# Substitutions in a helical minibinder against an ACT domain-containing protein

The starting design was a 68-residue minibinder that lay with its second and third helices against an ACT domain-containing protein from Actinomycetota.

Target sequence, possibly one domain of the protein: MATDLTLYLDDDPGELARVGDLLGKAGVNIAGLCAVTSGGGRAKVHILVQDATPAFEALHGGGIEIAEEQEVIVLDVEDRPGALGEVVHKLGAANVNLETVYLATNTRLVLAADSLAQAKAALG

Starting binder sequence: SHPLIVAFDRELAIASRKYGLSDFNAAYLRNLLTKIIRGGIRDGEGEAAYRSAVDKLRRLSAIIKAQN

Predicted starting complex, target first:
Amino acid sequence: MATDLTLYLDDDPGELARVGDLLGKAGVNIAGLCAVTSGGGRAKVHILVQDATPAFEALHGGGIEIAEEQEVIVLDVEDRPGALGEVVHKLGAANVNLETVYLATNTRLVLAADSLAQAKAALG
Amino acid sequence: SHPLIVAFDRELAIASRKYGLSDFNAAYLRNLLTKIIRGGIRDGEGEAAYRSAVDKLRRLSAIIKAQN
């Protein structure tokens, strides 16, 4: 089950590298990532993983808390102008509220919505 | 409080005693896992989300114990 993990990391240059090391050593693939600074000295990081349990083991063992884990929709999208817009137009037409959107590896789109059921229905 | 959250808090108390969770780790797991339950309640799948969260509670508590 594809899972989005939310982390809040100190805005220290080595913290994201340490997360990558912990997950890599545990054999946990990072299938997608979005990281932005919040301006308050911490970065909000979203990490897409296949299985949250080994990720929890690796991160907690390294002293890193997972703030949230969430099921997401992961779509293959065409790598062409307008393809992303077509997907989000369907969701907008169905009044789906998206909480988090980012791109993952292999031209995939990650969608977290307040209702996954409504989002899935809108996408057909 | 929603009945499924009340039920989860009971399961958390049991797991906390069984696995020797610190107050910090019990609060950590509560915050993490009750979000799953609330998401399921919002989607009309509260019972399934509750069962999944309780299963995760046991697995994650065991991991925390093993790392101590």

Binder residues Tyr28, Leu29, Leu32, Leu60, Ile63 and Ile64 gathered around Phe56 on a target helix, while the binder's Asn25 and Gln67 hydrogen-bonded to target His60. Alongside, binder Lys35 and Lys56 met an acidic target strand at Glu68 and Glu69, and binder Arg42 and Asp43 reached a target loop at Asp114 and Ser115.

All structures and outcomes here are computed predictions, untested by experiment. Each variant was compared with the parent sequence, meaning the best design up to that point, and only improvements were carried forward.

## 1. Binder position 63

With lysine in place of Ile63, predicted binding was weaker. The isoleucine, on helix 3, had rested against target Phe56 and Glu57. The variant could not be placed reliably, but any attraction to the glutamate apparently failed to repay the loss of branched, nonpolar packing.

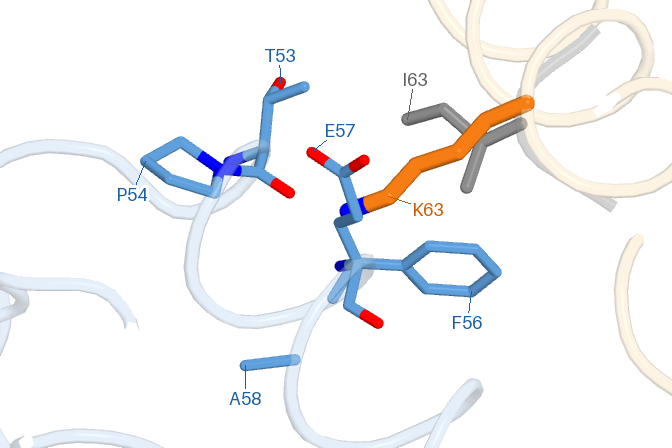
Lysine (orange) in place of Ile63 (gray), overlaid on the parent's pose, with target residues including Phe56 and Glu57 in blue. The close-ups each come from a single predicted structure, whose polar contacts are dashed; the discussion ignores those that don't recur across predictions.

## 2. Binder position 15

Valine in place of Ala15 left predicted binding essentially unchanged. Neither side chain made lasting contact with the target from this site on helix 1, and alanine was retained.

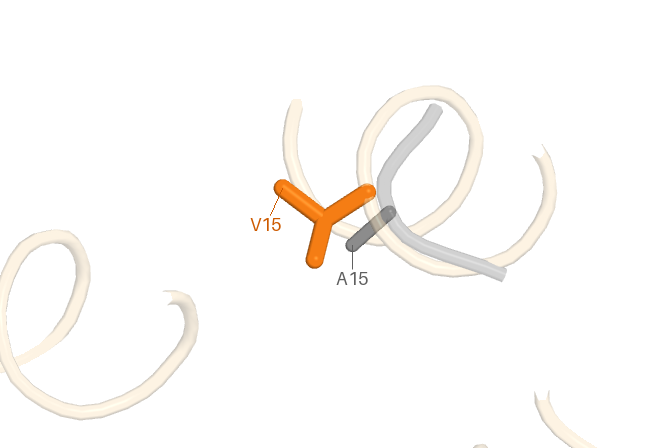
Valine in place of Ala15, with no target residue near enough to show.

## 3. Binder position 43

With alanine in place of Asp43, the modelled interface improved. The aspartate, on helix 2, had hydrogen-bonded to target Ser115, whereas alanine only grazed target Asp114. Removing a negative charge near that acidic residue may have been worth more than the hydrogen bond. This variant became the parent sequence.

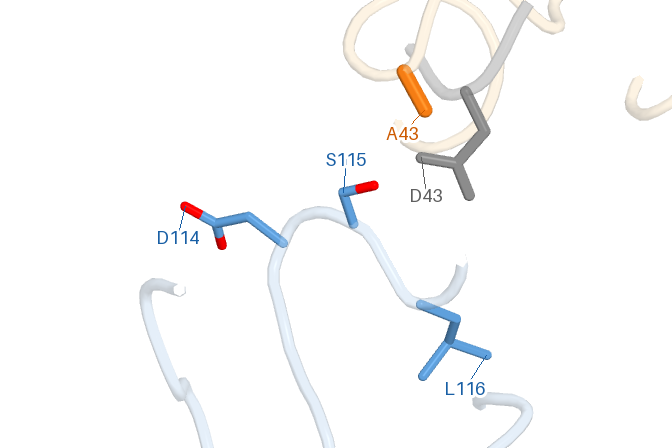
Alanine in place of Asp43, beside target Asp114, Ser115 and Leu116.

## 4. Binder position 28

Lysine in place of Tyr28 was predicted to destabilize the complex greatly. From helix 2, tyrosine had lain against target Phe56, His60 and Glu65 and hydrogen-bonded to the backbone of target Ile66. No dependable arrangement emerged for the variant, whose flexible, charged side chain probably replaced the ring poorly.

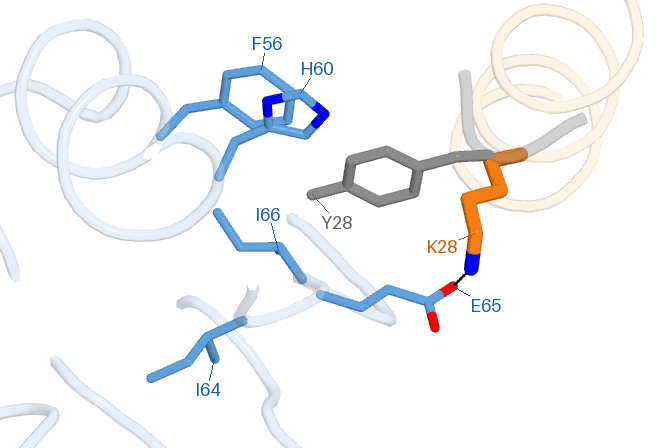
Lysine in place of Tyr28, near target Phe56, His60, Glu65 and Ile66.

## 5. Binder position 60

Alanine in place of Leu60 made predicted binding much weaker. Leucine had extended from helix 3 to target Phe56. The variant's placement was uncertain, but a lone methyl group would probably fall short of that ring and leave a gap in the hydrophobic cluster.

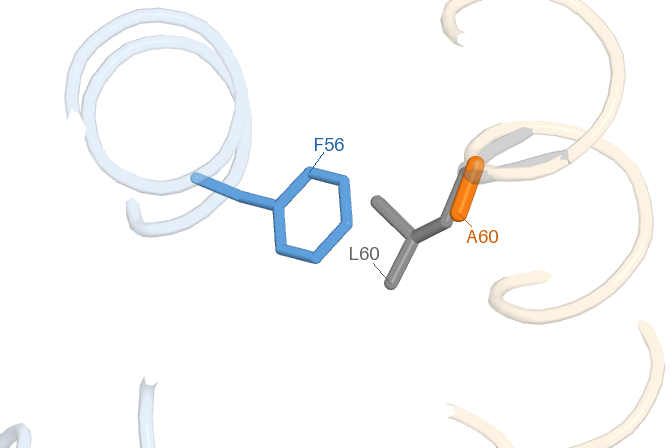
Alanine in place of Leu60, overlaid on the parent's pose beside target Phe56.

## 6. Binder position 28

With serine in place of Tyr28, the modelled interface deteriorated sharply, and the binder had no well-defined position. Serine keeps a hydroxyl but holds it close to the main chain. It presumably reproduced neither tyrosine's reach to target Ile66 nor its packing around target Phe56.

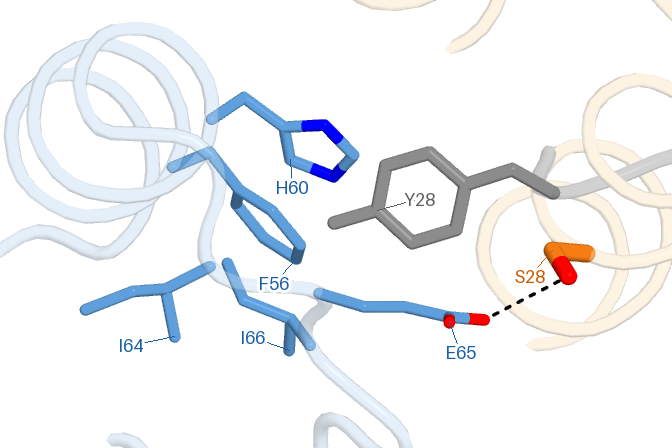
Serine in place of Tyr28, with target Phe56, His60 and Ile66.

## 7. Binder position 67

Leucine in place of Gln67 gave far weaker predicted binding. Near the end of helix 3, glutamine had hydrogen-bonded to target His60 and the backbone of target Glu57. Leucine's side chain can make no such bonds, a likely cause of the loss, although the new contacts remained unresolved.

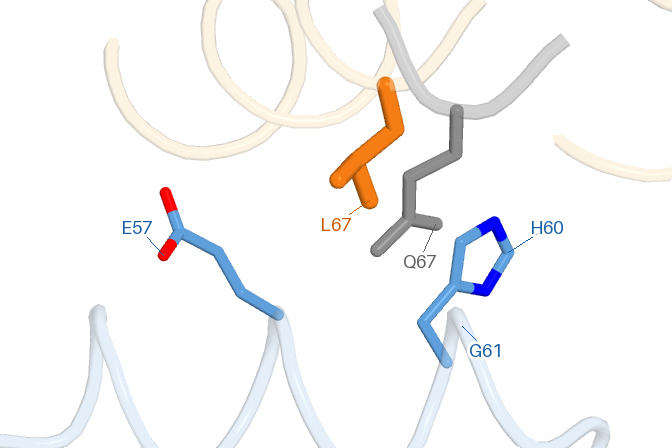
Leucine in place of Gln67, near target Glu57, His60 and Gly61.

## 8. Binder position 28

Asparagine in place of Tyr28 was predicted to destabilize the complex severely, and it yielded no trustworthy binding geometry. A short amide can form hydrogen bonds, but in this parent it seemed unable to stand in for a ring spanning target Phe56, His60 and Glu65.

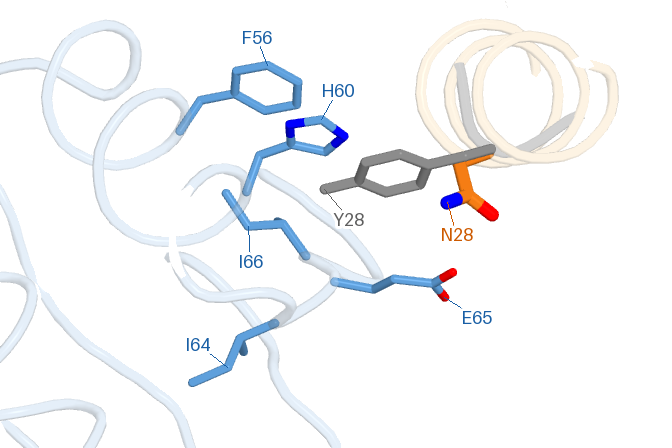
Asparagine in place of Tyr28, overlaid on the parent's pose near target Phe56, His60 and Glu65.

## 9. Binder position 36

With histidine in place of Ile36, the modelled interface deteriorated. Isoleucine, on helix 2, had leaned against target Glu69. Histidine's contacts could not be established, but its flat, polar ring may have fitted less well along the nonpolar stem of the glutamate.

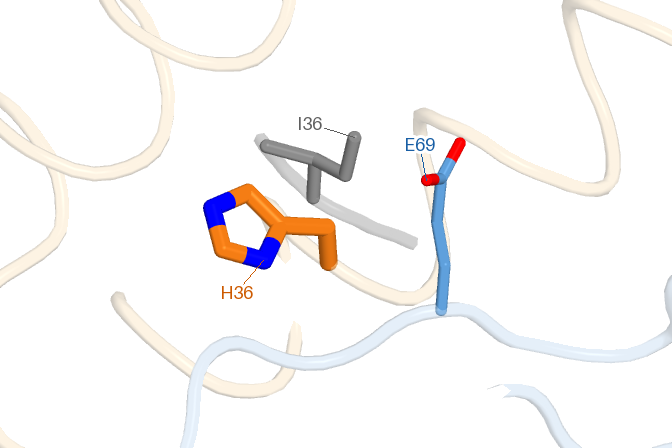
Histidine in place of Ile36, beside target Glu69.

## 10. Binder position 43

Arginine in place of Ala43 made little difference to predicted binding. Like alanine, it only brushed target Asp114, and no salt bridge formed. A positive charge merely near an acidic residue seemed to add nothing, so alanine stayed.

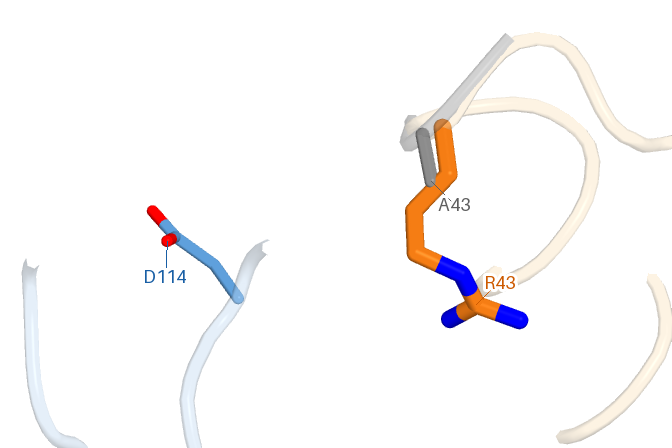
Arginine in place of Ala43, beside target Asp114.

## 11. Binder position 56

Tyrosine in place of Lys56 weakened predicted binding considerably. The lysine, on helix 3, had lain along target Glu69 and formed a salt bridge with it. The variant lacked a reliable placement, plausibly because a neutral ring could not preserve that charge pairing.

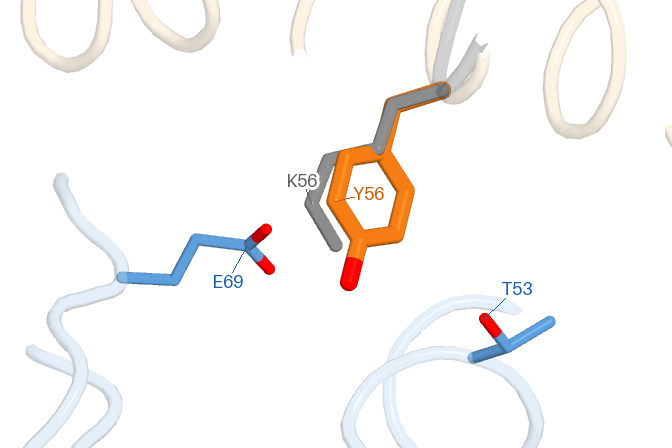
Tyrosine in place of Lys56, overlaid on the parent's pose near target Thr53 and Glu69.

## 12. Binder position 28

With phenylalanine in place of Tyr28, predicted binding was much weaker. This substitution removed only the hydroxyl, the group able to hydrogen-bond to the backbone of target Ile66. The result suggested that this parent depended on that bond, though the variant's geometry was too uncertain to confirm it.

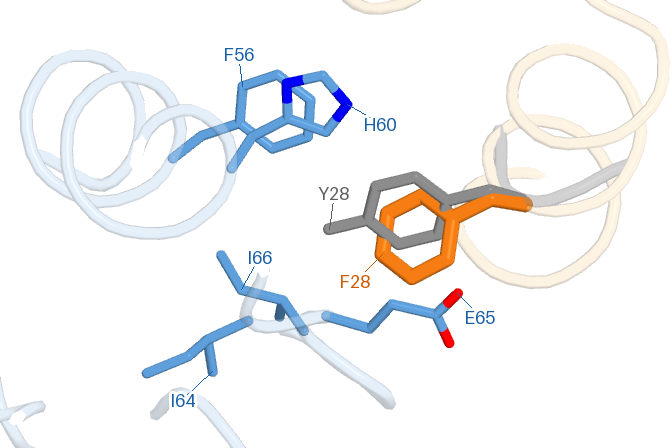
Phenylalanine in place of Tyr28, overlaid on the parent's pose near target Phe56, His60 and Ile66.

## 13. Binder position 35

Serine in place of Lys35 was predicted to destabilize the complex. In the parent sequence, this helix 2 lysine hydrogen-bonded to the backbone of target Ala67. Serine was probably too short to reach the strand, and it also removed a positive charge near an acidic surface. Its own contacts were unclear.

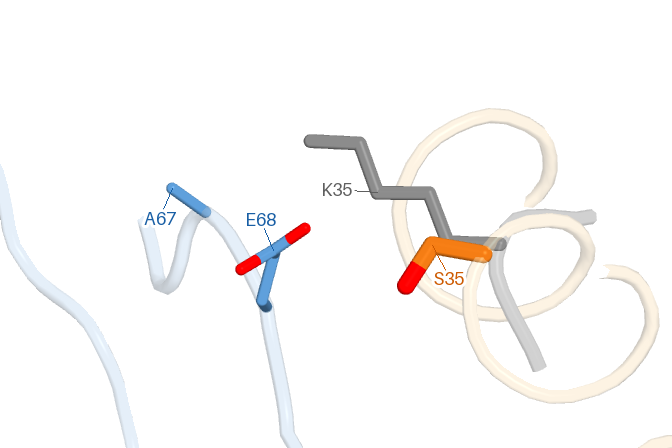
Serine in place of Lys35, near target Ala67 and Glu68.

## 14. Binder position 32

Tyrosine in place of Leu32 caused the modelled interface to deteriorate markedly. Leucine, on helix 2, had nestled among target Phe56, Ile66 and Glu68. No convincing fit was found for the variant, perhaps because the longer, rigid side chain crowded this space.

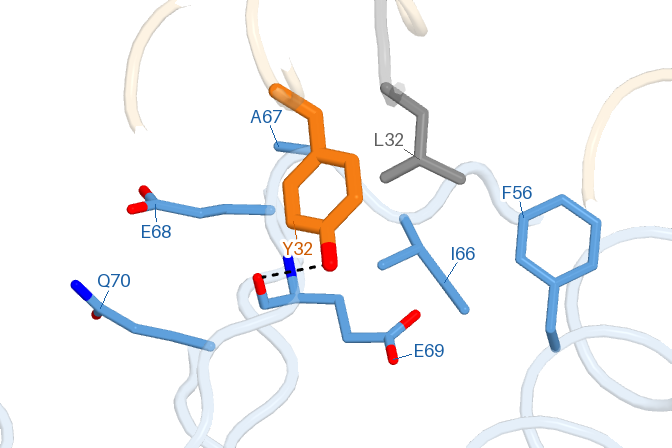
Tyrosine in place of Leu32, with target Phe56, Ile66 and Glu68.

## 15. Binder position 39

Arginine in place of Gly39 made predicted binding much stronger. Glycine had made no sustained contact, whereas arginine formed salt bridges with target Glu68 and Glu99 and rested against target Gln70. Its long, positively charged side chain appeared well matched to this acidic patch, and replacing glycine may also have steadied helix 2. The variant became the parent sequence, carrying Arg39 and Ala43.

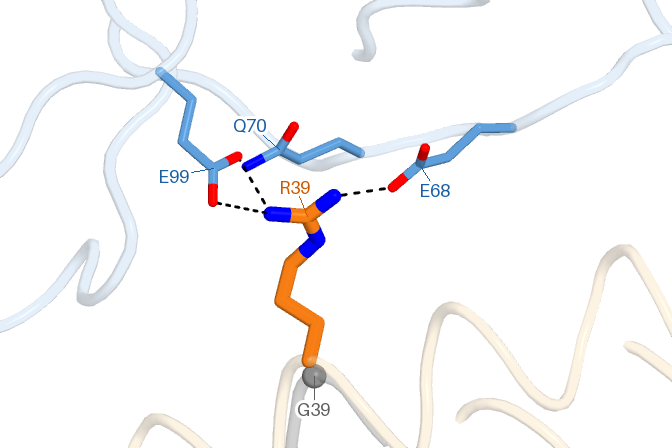
Arginine in place of Gly39, with target Glu68, Gln70 and Glu99.

## 16. Binder position 60

Tyrosine in place of Leu60 was predicted to stabilize the complex greatly. Leucine had touched only target Phe56. Tyrosine kept that contact, spread onto target Thr53 and Glu69, and hydrogen-bonded to the glutamate. Together with the alanine variant, this suggested a roomy site that rewarded a large side chain with a polar tip. Tyr60 joined the parent sequence.

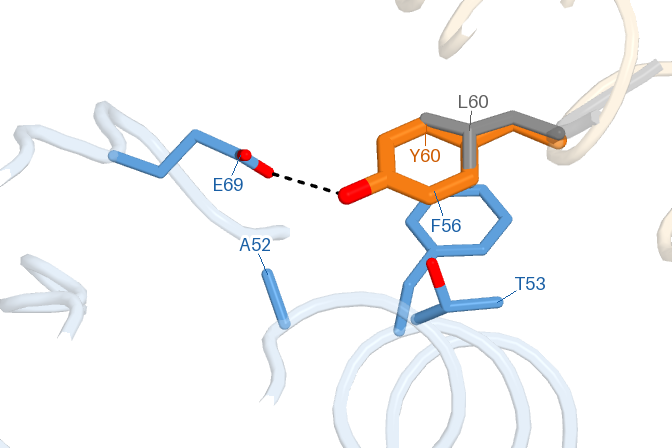
Tyrosine in place of Leu60, with target Ala52, Thr53, Phe56 and Glu69.

## 17. Binder position 43

With asparagine in place of Ala43, predicted binding stayed about the same. Alanine in this parent touched target Ser115, while asparagine hydrogen-bonded to the backbone of target Asp114. The new bond may simply have replaced one with water. Alanine was kept.

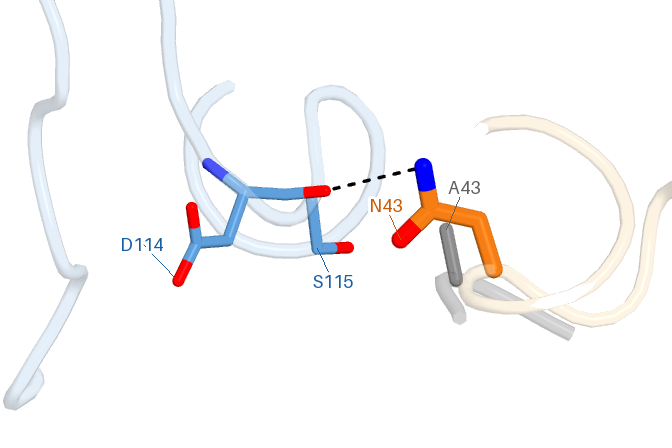
Asparagine in place of Ala43, beside target Asp114 and Ser115.

## 18. Binder position 28

Isoleucine in place of Tyr28 left predicted binding roughly level. It still touched target Glu65 but gave up the contacts with target Phe56, His60 and Ile66, and binder Gln67 lost its hydrogen bond to target His60. The contacts did not explain this tolerance. Arg39 and Tyr60 may have reduced the reliance on position 28, but isoleucine was never tried in the earlier parent, so the effects of side chain and background could not be separated. Tyrosine remained.

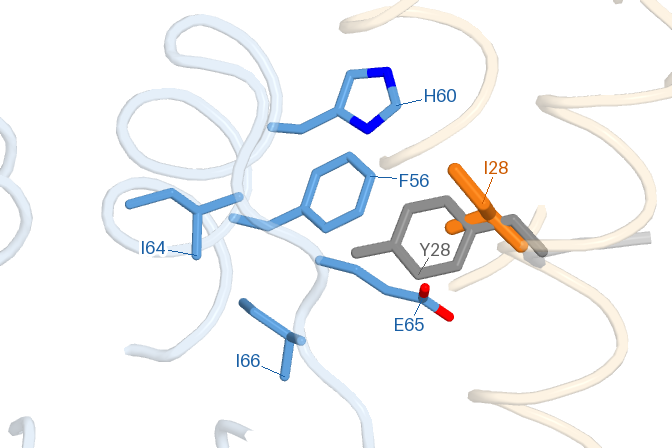
Isoleucine in place of Tyr28, near target Phe56, His60, Glu65 and Ile66.

## 19. Binder position 32

With asparagine in place of Leu32, the modelled interface deteriorated sharply. Asparagine gained a hydrogen bond to the backbone of target Ile66 but lost leucine's close fit against target Phe56, Ile66 and Glu68. Considered alongside the tyrosine variant, this pointed to a need for a medium-sized hydrophobic residue, and leucine was retained.

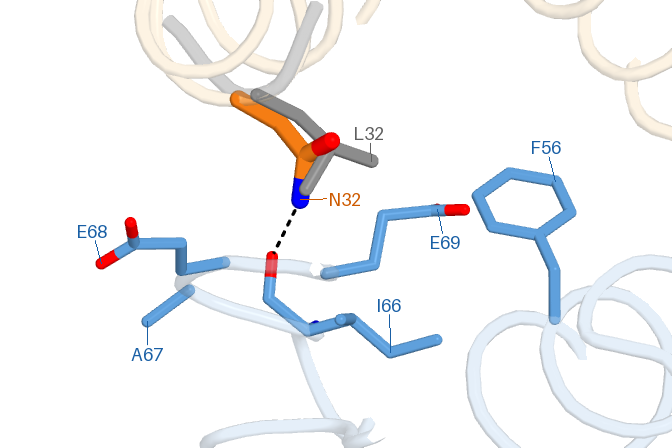
Asparagine in place of Leu32, with target Phe56, Ile66 and Glu68.

## The final design and the target's preferences

The best design was variant 16, with arginine in place of Gly39, alanine in place of Asp43 and tyrosine in place of Leu60. Its interface was modelled with confidence, and its predicted binding was much stronger than that of the starting design.

Final binder sequence: SHPLIVAFDRELAIASRKYGLSDFNAAYLRNLLTKIIRRGIRAGEGEAAYRSAVDKLRRYSAIIKAQN

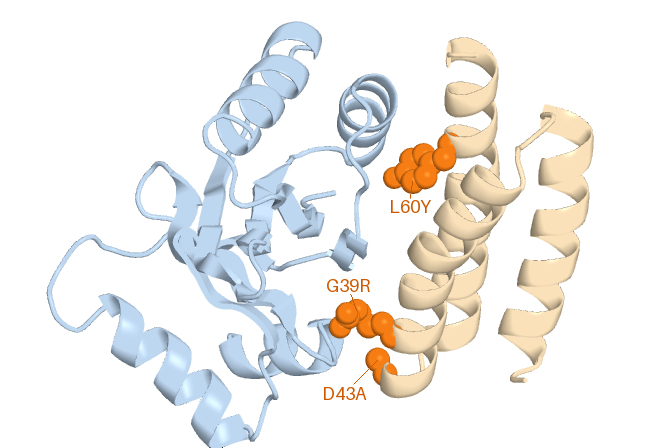
The final complex, with the target in pale blue, the binder in pale orange and the side chains that differ from the start as orange spheres.

The predictions favor a binder that surrounds target Phe56 with well-fitted nonpolar surface: leucine at binder position 32, isoleucine at 63, and tyrosine at 60, where the hydroxyl can also reach target Glu69. Along the acidic strands they favor long, positive side chains, with binder Arg39 pairing with target Glu68 and Glu99, binder Lys56 with target Glu69, and binder Lys35 reaching the strand backbone. The binder's Ile36 adds packing, and its Gln67 supplies hydrogen bonds to the target helix. Tyrosine is the best-supported choice at binder position 28, although isoleucine was tolerated with Arg39 and Tyr60 present.

The same predictions argue against charged or small polar residues in the cluster around target Phe56, and against shrinking binder position 60, placing a bulky ring at 32, or giving up the polar interactions at 35, 56 and 67. Binder position 43 accepts neutral or positive side chains, but aspartate there, close to target Asp114, is best avoided.